Mutating a minibinder against ribosomal protein bL19

The target is large ribosomal subunit protein bL19 from Chlamydia trachomatis serovar L2b.

Target sequence: MGNLIKELQDEQCRTDLADFCVGDTIRVATNISEGGKERVQVFQGTVMARKGGGAGETVSLHRVAYGEGMEKSFLLNSPKIVSIEVVKRGKVSRARLFYLRGKTGKAAKVKELIGSRAAKK

Starting binder: PPREASKEEVARFAAELLRRLVRAVRRARDDVEAVRRVTRRYLRELRRRYGLTPNSMMYVLLMVLKYVEERDFRLVLWDFLVELNEEQ

In silico complex, binder last:
Amino acid sequence: MGNLIKELQDEQCRTDLADFCVGDTIRVATNISEGGKERVQVFQGTVMARKGGGAGETVSLHRVAYGEGMEKSFLLNSPKIVSIEVVKRGKVSRARLFYLRGKTGKAAKVKELIGSRAAKK
Amino acid sequence: PPREASKEEVARFAAELLRRLVRAVRRARDDVEAVRRVTRRYLRELRRRYGLTPNSMMYVLLMVLKYVEERDFRLVLWDFLVELNEEQ
Repeated sequence: MGNLIKELQDEQCRTDLADFCVGDTIRVATNISEGGKERVQVFQGTVMARKGGGAGETVSLHRVAYGEGMEKSFLLNSPKIVSIEVVKRGKVSRARLFYLRGKTGKAAKVKELIGSRAAKK
Repeated sequence: PPREASKEEVARFAAELLRRLVRAVRRARDDVEAVRRVTRRYLRELRRRYGLTPNSMMYVLLMVLKYVEERDFRLVLWDFLVELNEEQ
């Protein structure tokens, strides 16, 4: 029973895919077309899930704006992604992150893990 | 009225910001704050002197980010990307 939970948590922090895992706060810059012109959009949020594998892997981000939760998903291998940057490392379980989906305000904030490991990466 | 920079202009503006950042970091006691101050001043110059849109300035920063490896400097540049995104 306990090993299954650890295995699921380890799957959330894949080193071969990206330098972030569930609970981290990241910023994503995407290139989109509007009326035939290219524009950049930036979205910052907490990583709630990484799903799928290979070319189809998606990442779900959650952000609270004006007291309301917003969630946006990205295809990690999409050519529309210009850049991804990790802002803060998170220290939360998967269950707590899904709980936050139903909350707004301060309850949606993830406590940042501040330490030498986060500063080095 | 604001205008979009061409790809050639973006490259020239990015190169100039990179030169200013290298000079400032070499001379500064607090190098992260120097990156912040120089970038803010240069973005103001791009807006006021060259009339660039937030979108064009974001492309300049994204190009600069290709040549900046230090995480703390990258985070400063990303803070400006977020600010510019909120303006558009």

All structures and outcomes here are computed predictions, and none has been checked by measurement.

1. Under the R71M and R74H variant, interaction with the target is predicted to be disfavored. In the starting binder's fourth helix, Arg71 hydrogen-bonds to the backbone of target Val86 and Lys121, while Arg74 lies against target Glu85 and forms a salt bridge with it. The variant has no reliable placement on the target. Methionine cannot donate side-chain hydrogen bonds, and histidine is short and mostly neutral, so either could be responsible. The start remains the working design.

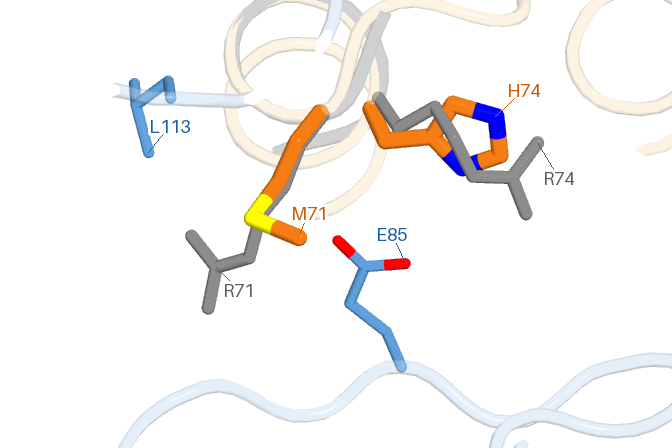
R71M and R74H with target Glu85 and Leu113, the old binder overlaid on the new pose, with old side chains gray, new ones orange and target residues blue. Only one of the repeated predictions is pictured each time, with dashes for its possible hydrogen bonds; the discussion ignores those that don't recur across predictions.

2. D31E with E69K versus the working design gives a slight predicted advantage to the variant. Binder position 31, in the second helix, makes no lasting contact before or after, and the new Lys69, in a loop, only grazes target Leu113. The pose shifts, however: binder Leu62 now meets target Ala29, and binder Arg71 bonds to the backbone of target Val87. The benefit may therefore be indirect. Both mutations are kept.

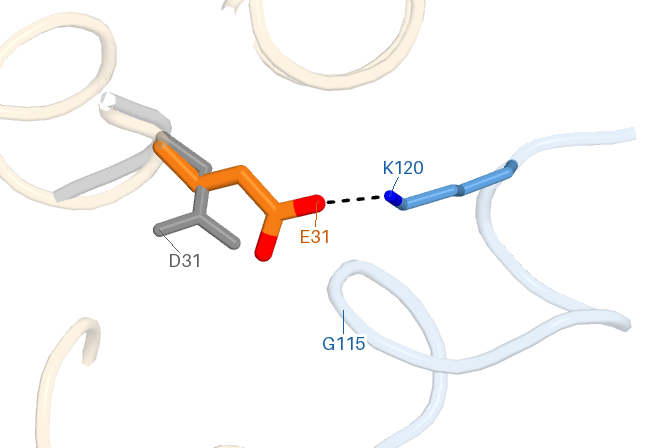
D31E with target Gly115 and Lys120, the old binder overlaid on the new pose.

3. Y59R, in the binder's third helix, is predicted to favor binding. Like the tyrosine, the arginine hydrogen-bonds to target Asn31 and rests on target Val40. The pose shifts, and binder Asn55 loses a hydrogen bond to the backbone of target Glu38. Arginine's flexible stem and polar tip may suit this mixed surface, though the contacts do not explain the gain. The mutation joins the working design.

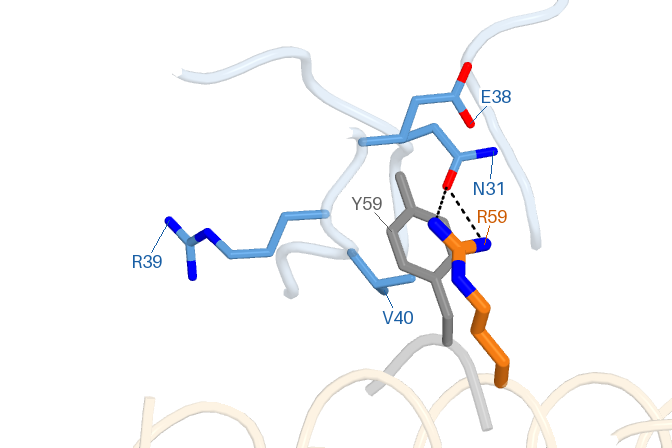
Y59R with target Asn31, Glu38, Arg39 and Val40.

4. Grafting Y50R onto the working design leaves its predicted grip about the same. Neither side chain at this second-helix position holds a contact. Elsewhere, binder Val22 meets target Ala118, and binder Arg19 comes against the similarly charged target Lys121. Binder Arg59 loses its bond to target Asn31, and binder Leu62 leaves target Ala29. These changes may offset one another, and Tyr50 stays.

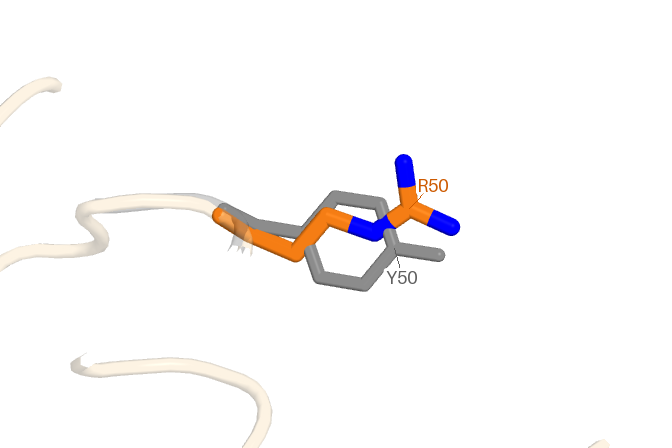
Y50R, the old binder overlaid on the new pose, with no target residue near enough to draw.

5. With A24S and R71Q, interaction is predicted to be strongly disfavored. Binder Ala24, in the first helix, has no stable contact, whereas Arg71 bonds to the backbone of target Val86 and Val87. The variant finds no dependable pose. Glutamine can donate hydrogen bonds but lacks arginine's reach and charge, a plausible cause, although the serine could also contribute. Neither is kept.

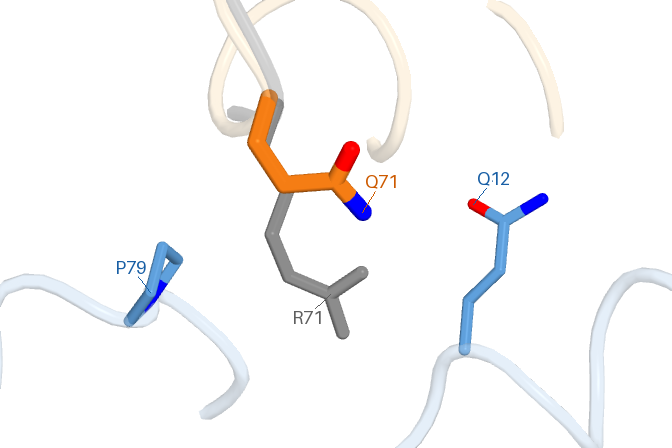
R71Q with target Gln12 and Pro79, the old binder overlaid on the new pose.

6. A15E versus the working design gives a large predicted advantage to the working design. Ala15, in the binder's first helix, only brushes target Ala119, yet with glutamate there the binder cannot be placed with confidence. So light a contact does not explain the loss; perhaps the larger, charged side chain disturbs the binder's own packing. Ala15 stays.

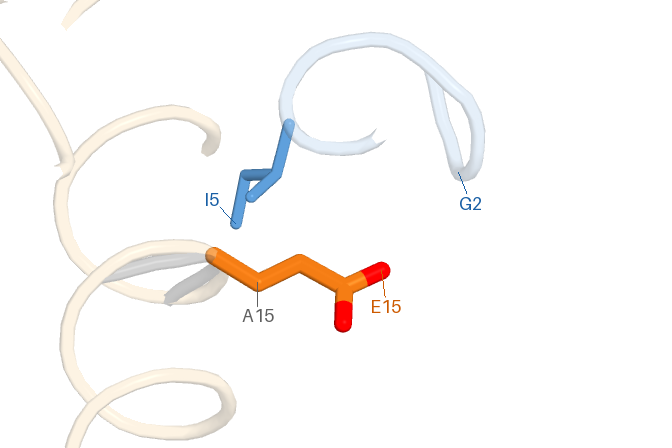
A15E with target Gly2 and Ile5, the old binder overlaid on the new pose.

7. E31K and E70D together are predicted to disfavor binding. In the working design, binder Glu31 now forms a salt bridge with target Lys109, and binder Glu70, in a loop, rests against that lysine near the like charge of target Glu112. The variant sits differently, with Lys31 holding no contact and Asp70 just reaching target Asn3. Reversing the charge in a salt bridge is a likely cost, but it cannot be separated from shortening the loop's side chain. Both are dropped.

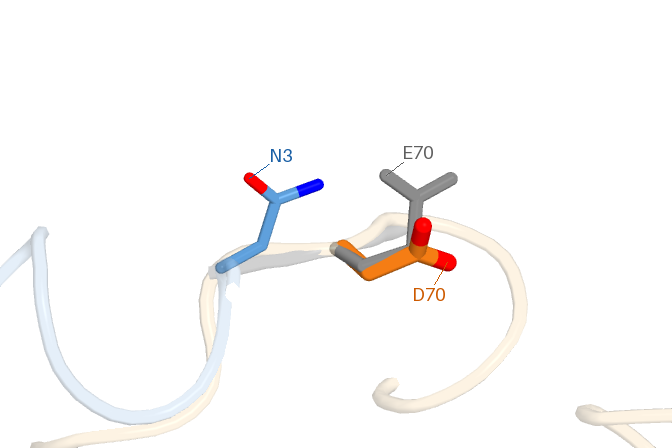
E70D with target Asn3, the old binder overlaid on the new pose.

8. Adding E70N and F73Y greatly loosens the working design's predicted grip. Beforehand, binder Glu70 leans on target Lys109, and binder Phe73, in the fourth helix, on target Leu113. Afterward, no convincing pose emerges. Removing a negative charge beside lysine could hurt, as could adding a hydroxyl to a hydrophobic contact. The working design stands.

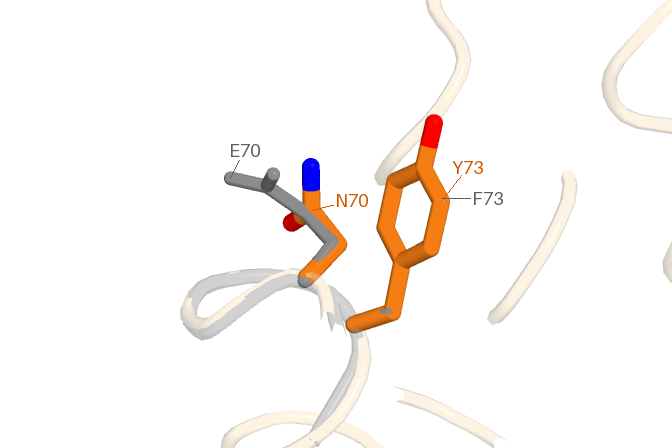
E70N and F73Y, the old binder overlaid on the new pose, with no target residue in drawing range.

9. Under the L62F and F73K variant, interaction is expected to be strongly disfavored. Binder Leu62, in the third helix, nestles among target Ala29, Val40 and Val82, while binder Phe73 covers target Leu113. The variant's placement is uncertain. A rigid ring may crowd the first site, and lysine may be too polar for the second. Neither mutation is carried forward.

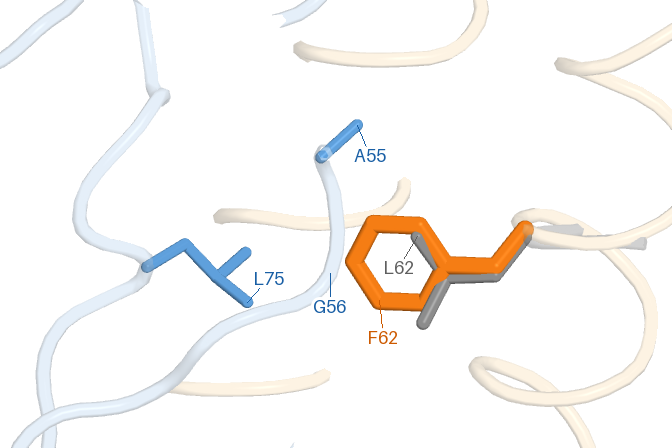
L62F with target Ala55, Gly56 and Leu75, the old binder overlaid on the new pose.

10. A15I with V68S versus the working design is a predicted tie. Binder position 15 loses its faint touch on target Ala119, and loop position 68 lets go of target Leu113. Binder Leu62 also leaves target Ala29, but, perhaps in compensation, binder Met58 reaches target Val42 and binder Glu86 forms a salt bridge with target Arg63. Since isoleucine is tolerated here, glutamate's earlier trouble may be more about charge than size. The pair is not kept.

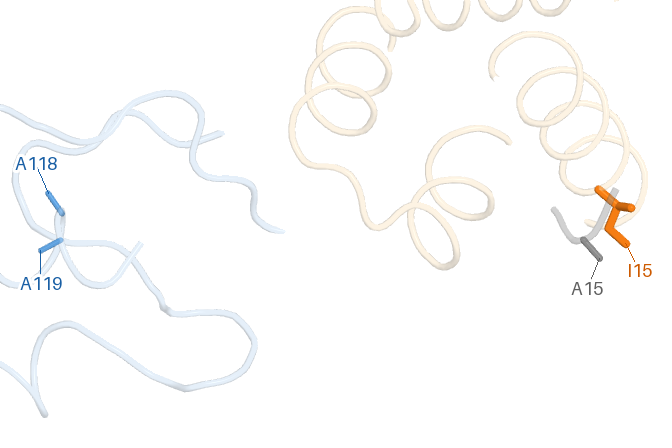
A15I with target Ala118 and Ala119.

11. L65A and D72E, in the binder's third and fourth helices respectively, are predicted to favor binding. Neither position keeps a target contact before or after. The pose shifts, and binder Trp78 loses its hydrogen bond to target Glu85, so the contacts do not account for the improvement. The helices may settle together differently, though neither mutation can be credited alone. Both enter the working design.

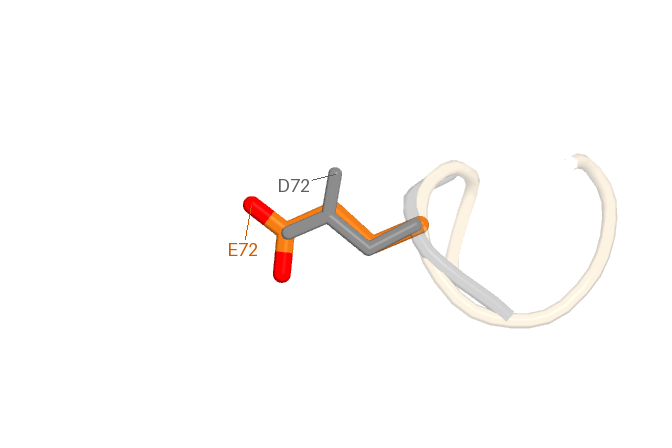
D72E, the old binder overlaid on the new pose, with no target residue close enough to show.

12. Grafting R71F onto the working design loosens its predicted grip. Binder Arg71 bonds to the backbone of target Val86 and Val87, whereas phenylalanine only skims those residues and target Glu85. Binder Leu21 gains contact with target Ile114, and binder Arg26 with the like-charged target Lys121. This lone mutation supports what the paired ones suggest: this stretch of target backbone seems to prefer a long, charged hydrogen-bond donor. Arg71 stays.

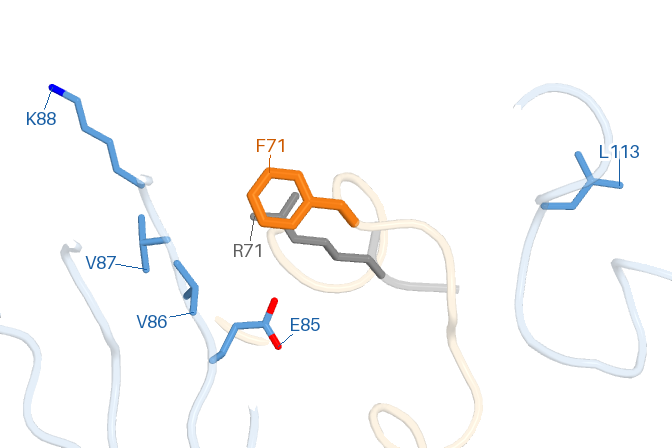
R71F with target Glu85, Val86, Val87, Lys88 and Leu113.

13. With K69E, interaction is predicted to be slightly disfavored. This restores the binder's original loop residue, and neither side chain holds a contact here. Binder Met58 gains contact with target Val42, which does not explain the decline. The result hints that lysine contributes to the small gain in the second variant, and Lys69 is retained.

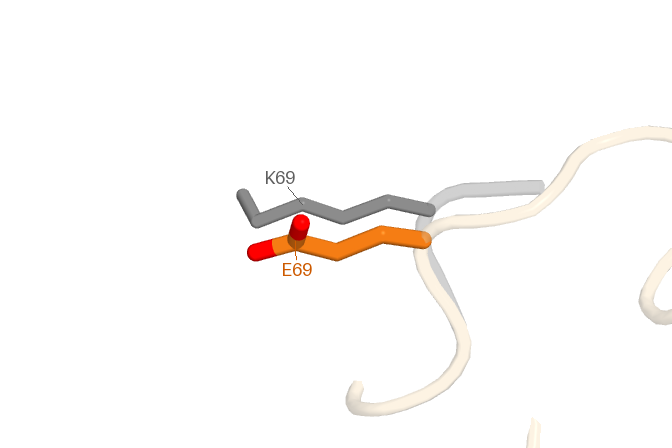
K69E, with no target residue near enough to draw.

14. W78H versus the working design gives a large predicted advantage to the working design. Trp78, in the binder's fourth helix, spreads across target Arg27, Val28, Ala29, Val42, Ser83 and Glu85. Histidine keeps only Arg27 and Glu85, adding a backbone hydrogen bond with the former. As the pose shifts, binder Arg59, Leu62 and Arg71 lose target Asn31, Ala29 and Val87, respectively. A new salt bridge from binder Glu4 to target Arg39 and contacts from binder Leu18 to target Ile114 and Lys120 do not compensate. The smaller, more polar ring probably cannot cover this patch, and Trp78 stays.

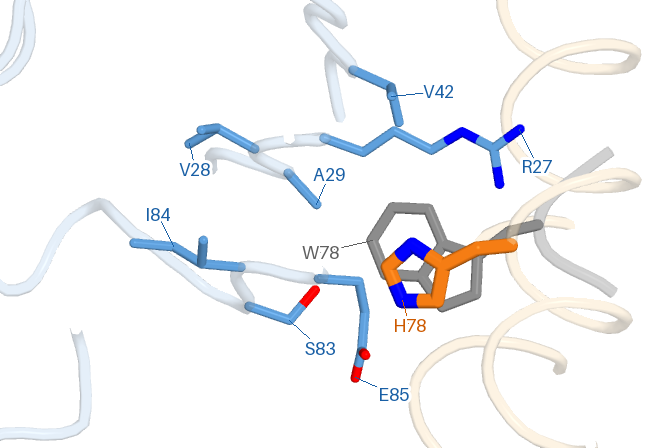
W78H with target Arg27, Val28, Ala29, Val42, Ser83, Ile84 and Glu85.

The best design overall is the eleventh variant, carrying D31E, Y59R, L65A, E69K and D72E. It is predicted to bind far better than the start, with moderate confidence in its modelled interface.

Final binder: PPREASKEEVARFAAELLRRLVRAVRRARDEVEAVRRVTRRYLRELRRRYGLTPNSMMRVLLMVAKYVKEREFRLVLWDFLVELNEEQ

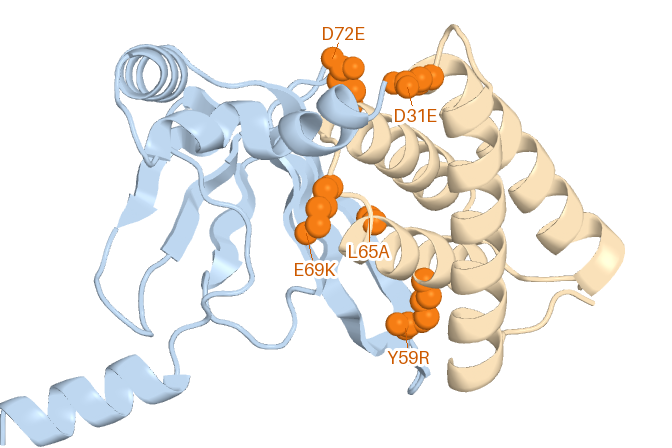
The whole final complex, with the target pale blue, the binder pale orange and side chains that differ from the start as orange spheres.

The predictions favor a binder that lays its third and fourth helices across the target's strands. At the center, they prefer a broad aromatic ring at binder position 78 and probably a medium-sized aliphatic residue at 62, against target Ala29, Val40 and Val82. Arginine is favored at binder position 71, for the backbone of target Val86 and Val87, and over tyrosine at 59, beside target Asn31 and Val40.

Around that center, modelled salt bridges join binder Arg74 to target Glu85, binder Asp79 to target Arg27, and binder Glu31 and Glu70 to target Arg117. Binder Asn55, Asn85 and Gln88 bond to the target's backbone. None of these is tested alone. Away from direct contact, the predictions favor binder Ala65 with Glu72, and mildly favor Lys69.

They argue against histidine at binder position 78, phenylalanine at 71 and glutamate at 15. Less certainly, because the mutations come in pairs, they also discourage methionine or glutamine at 71, extra bulk at 62, added polarity at 73, and disturbing the charged residues at 31, 70 and 74.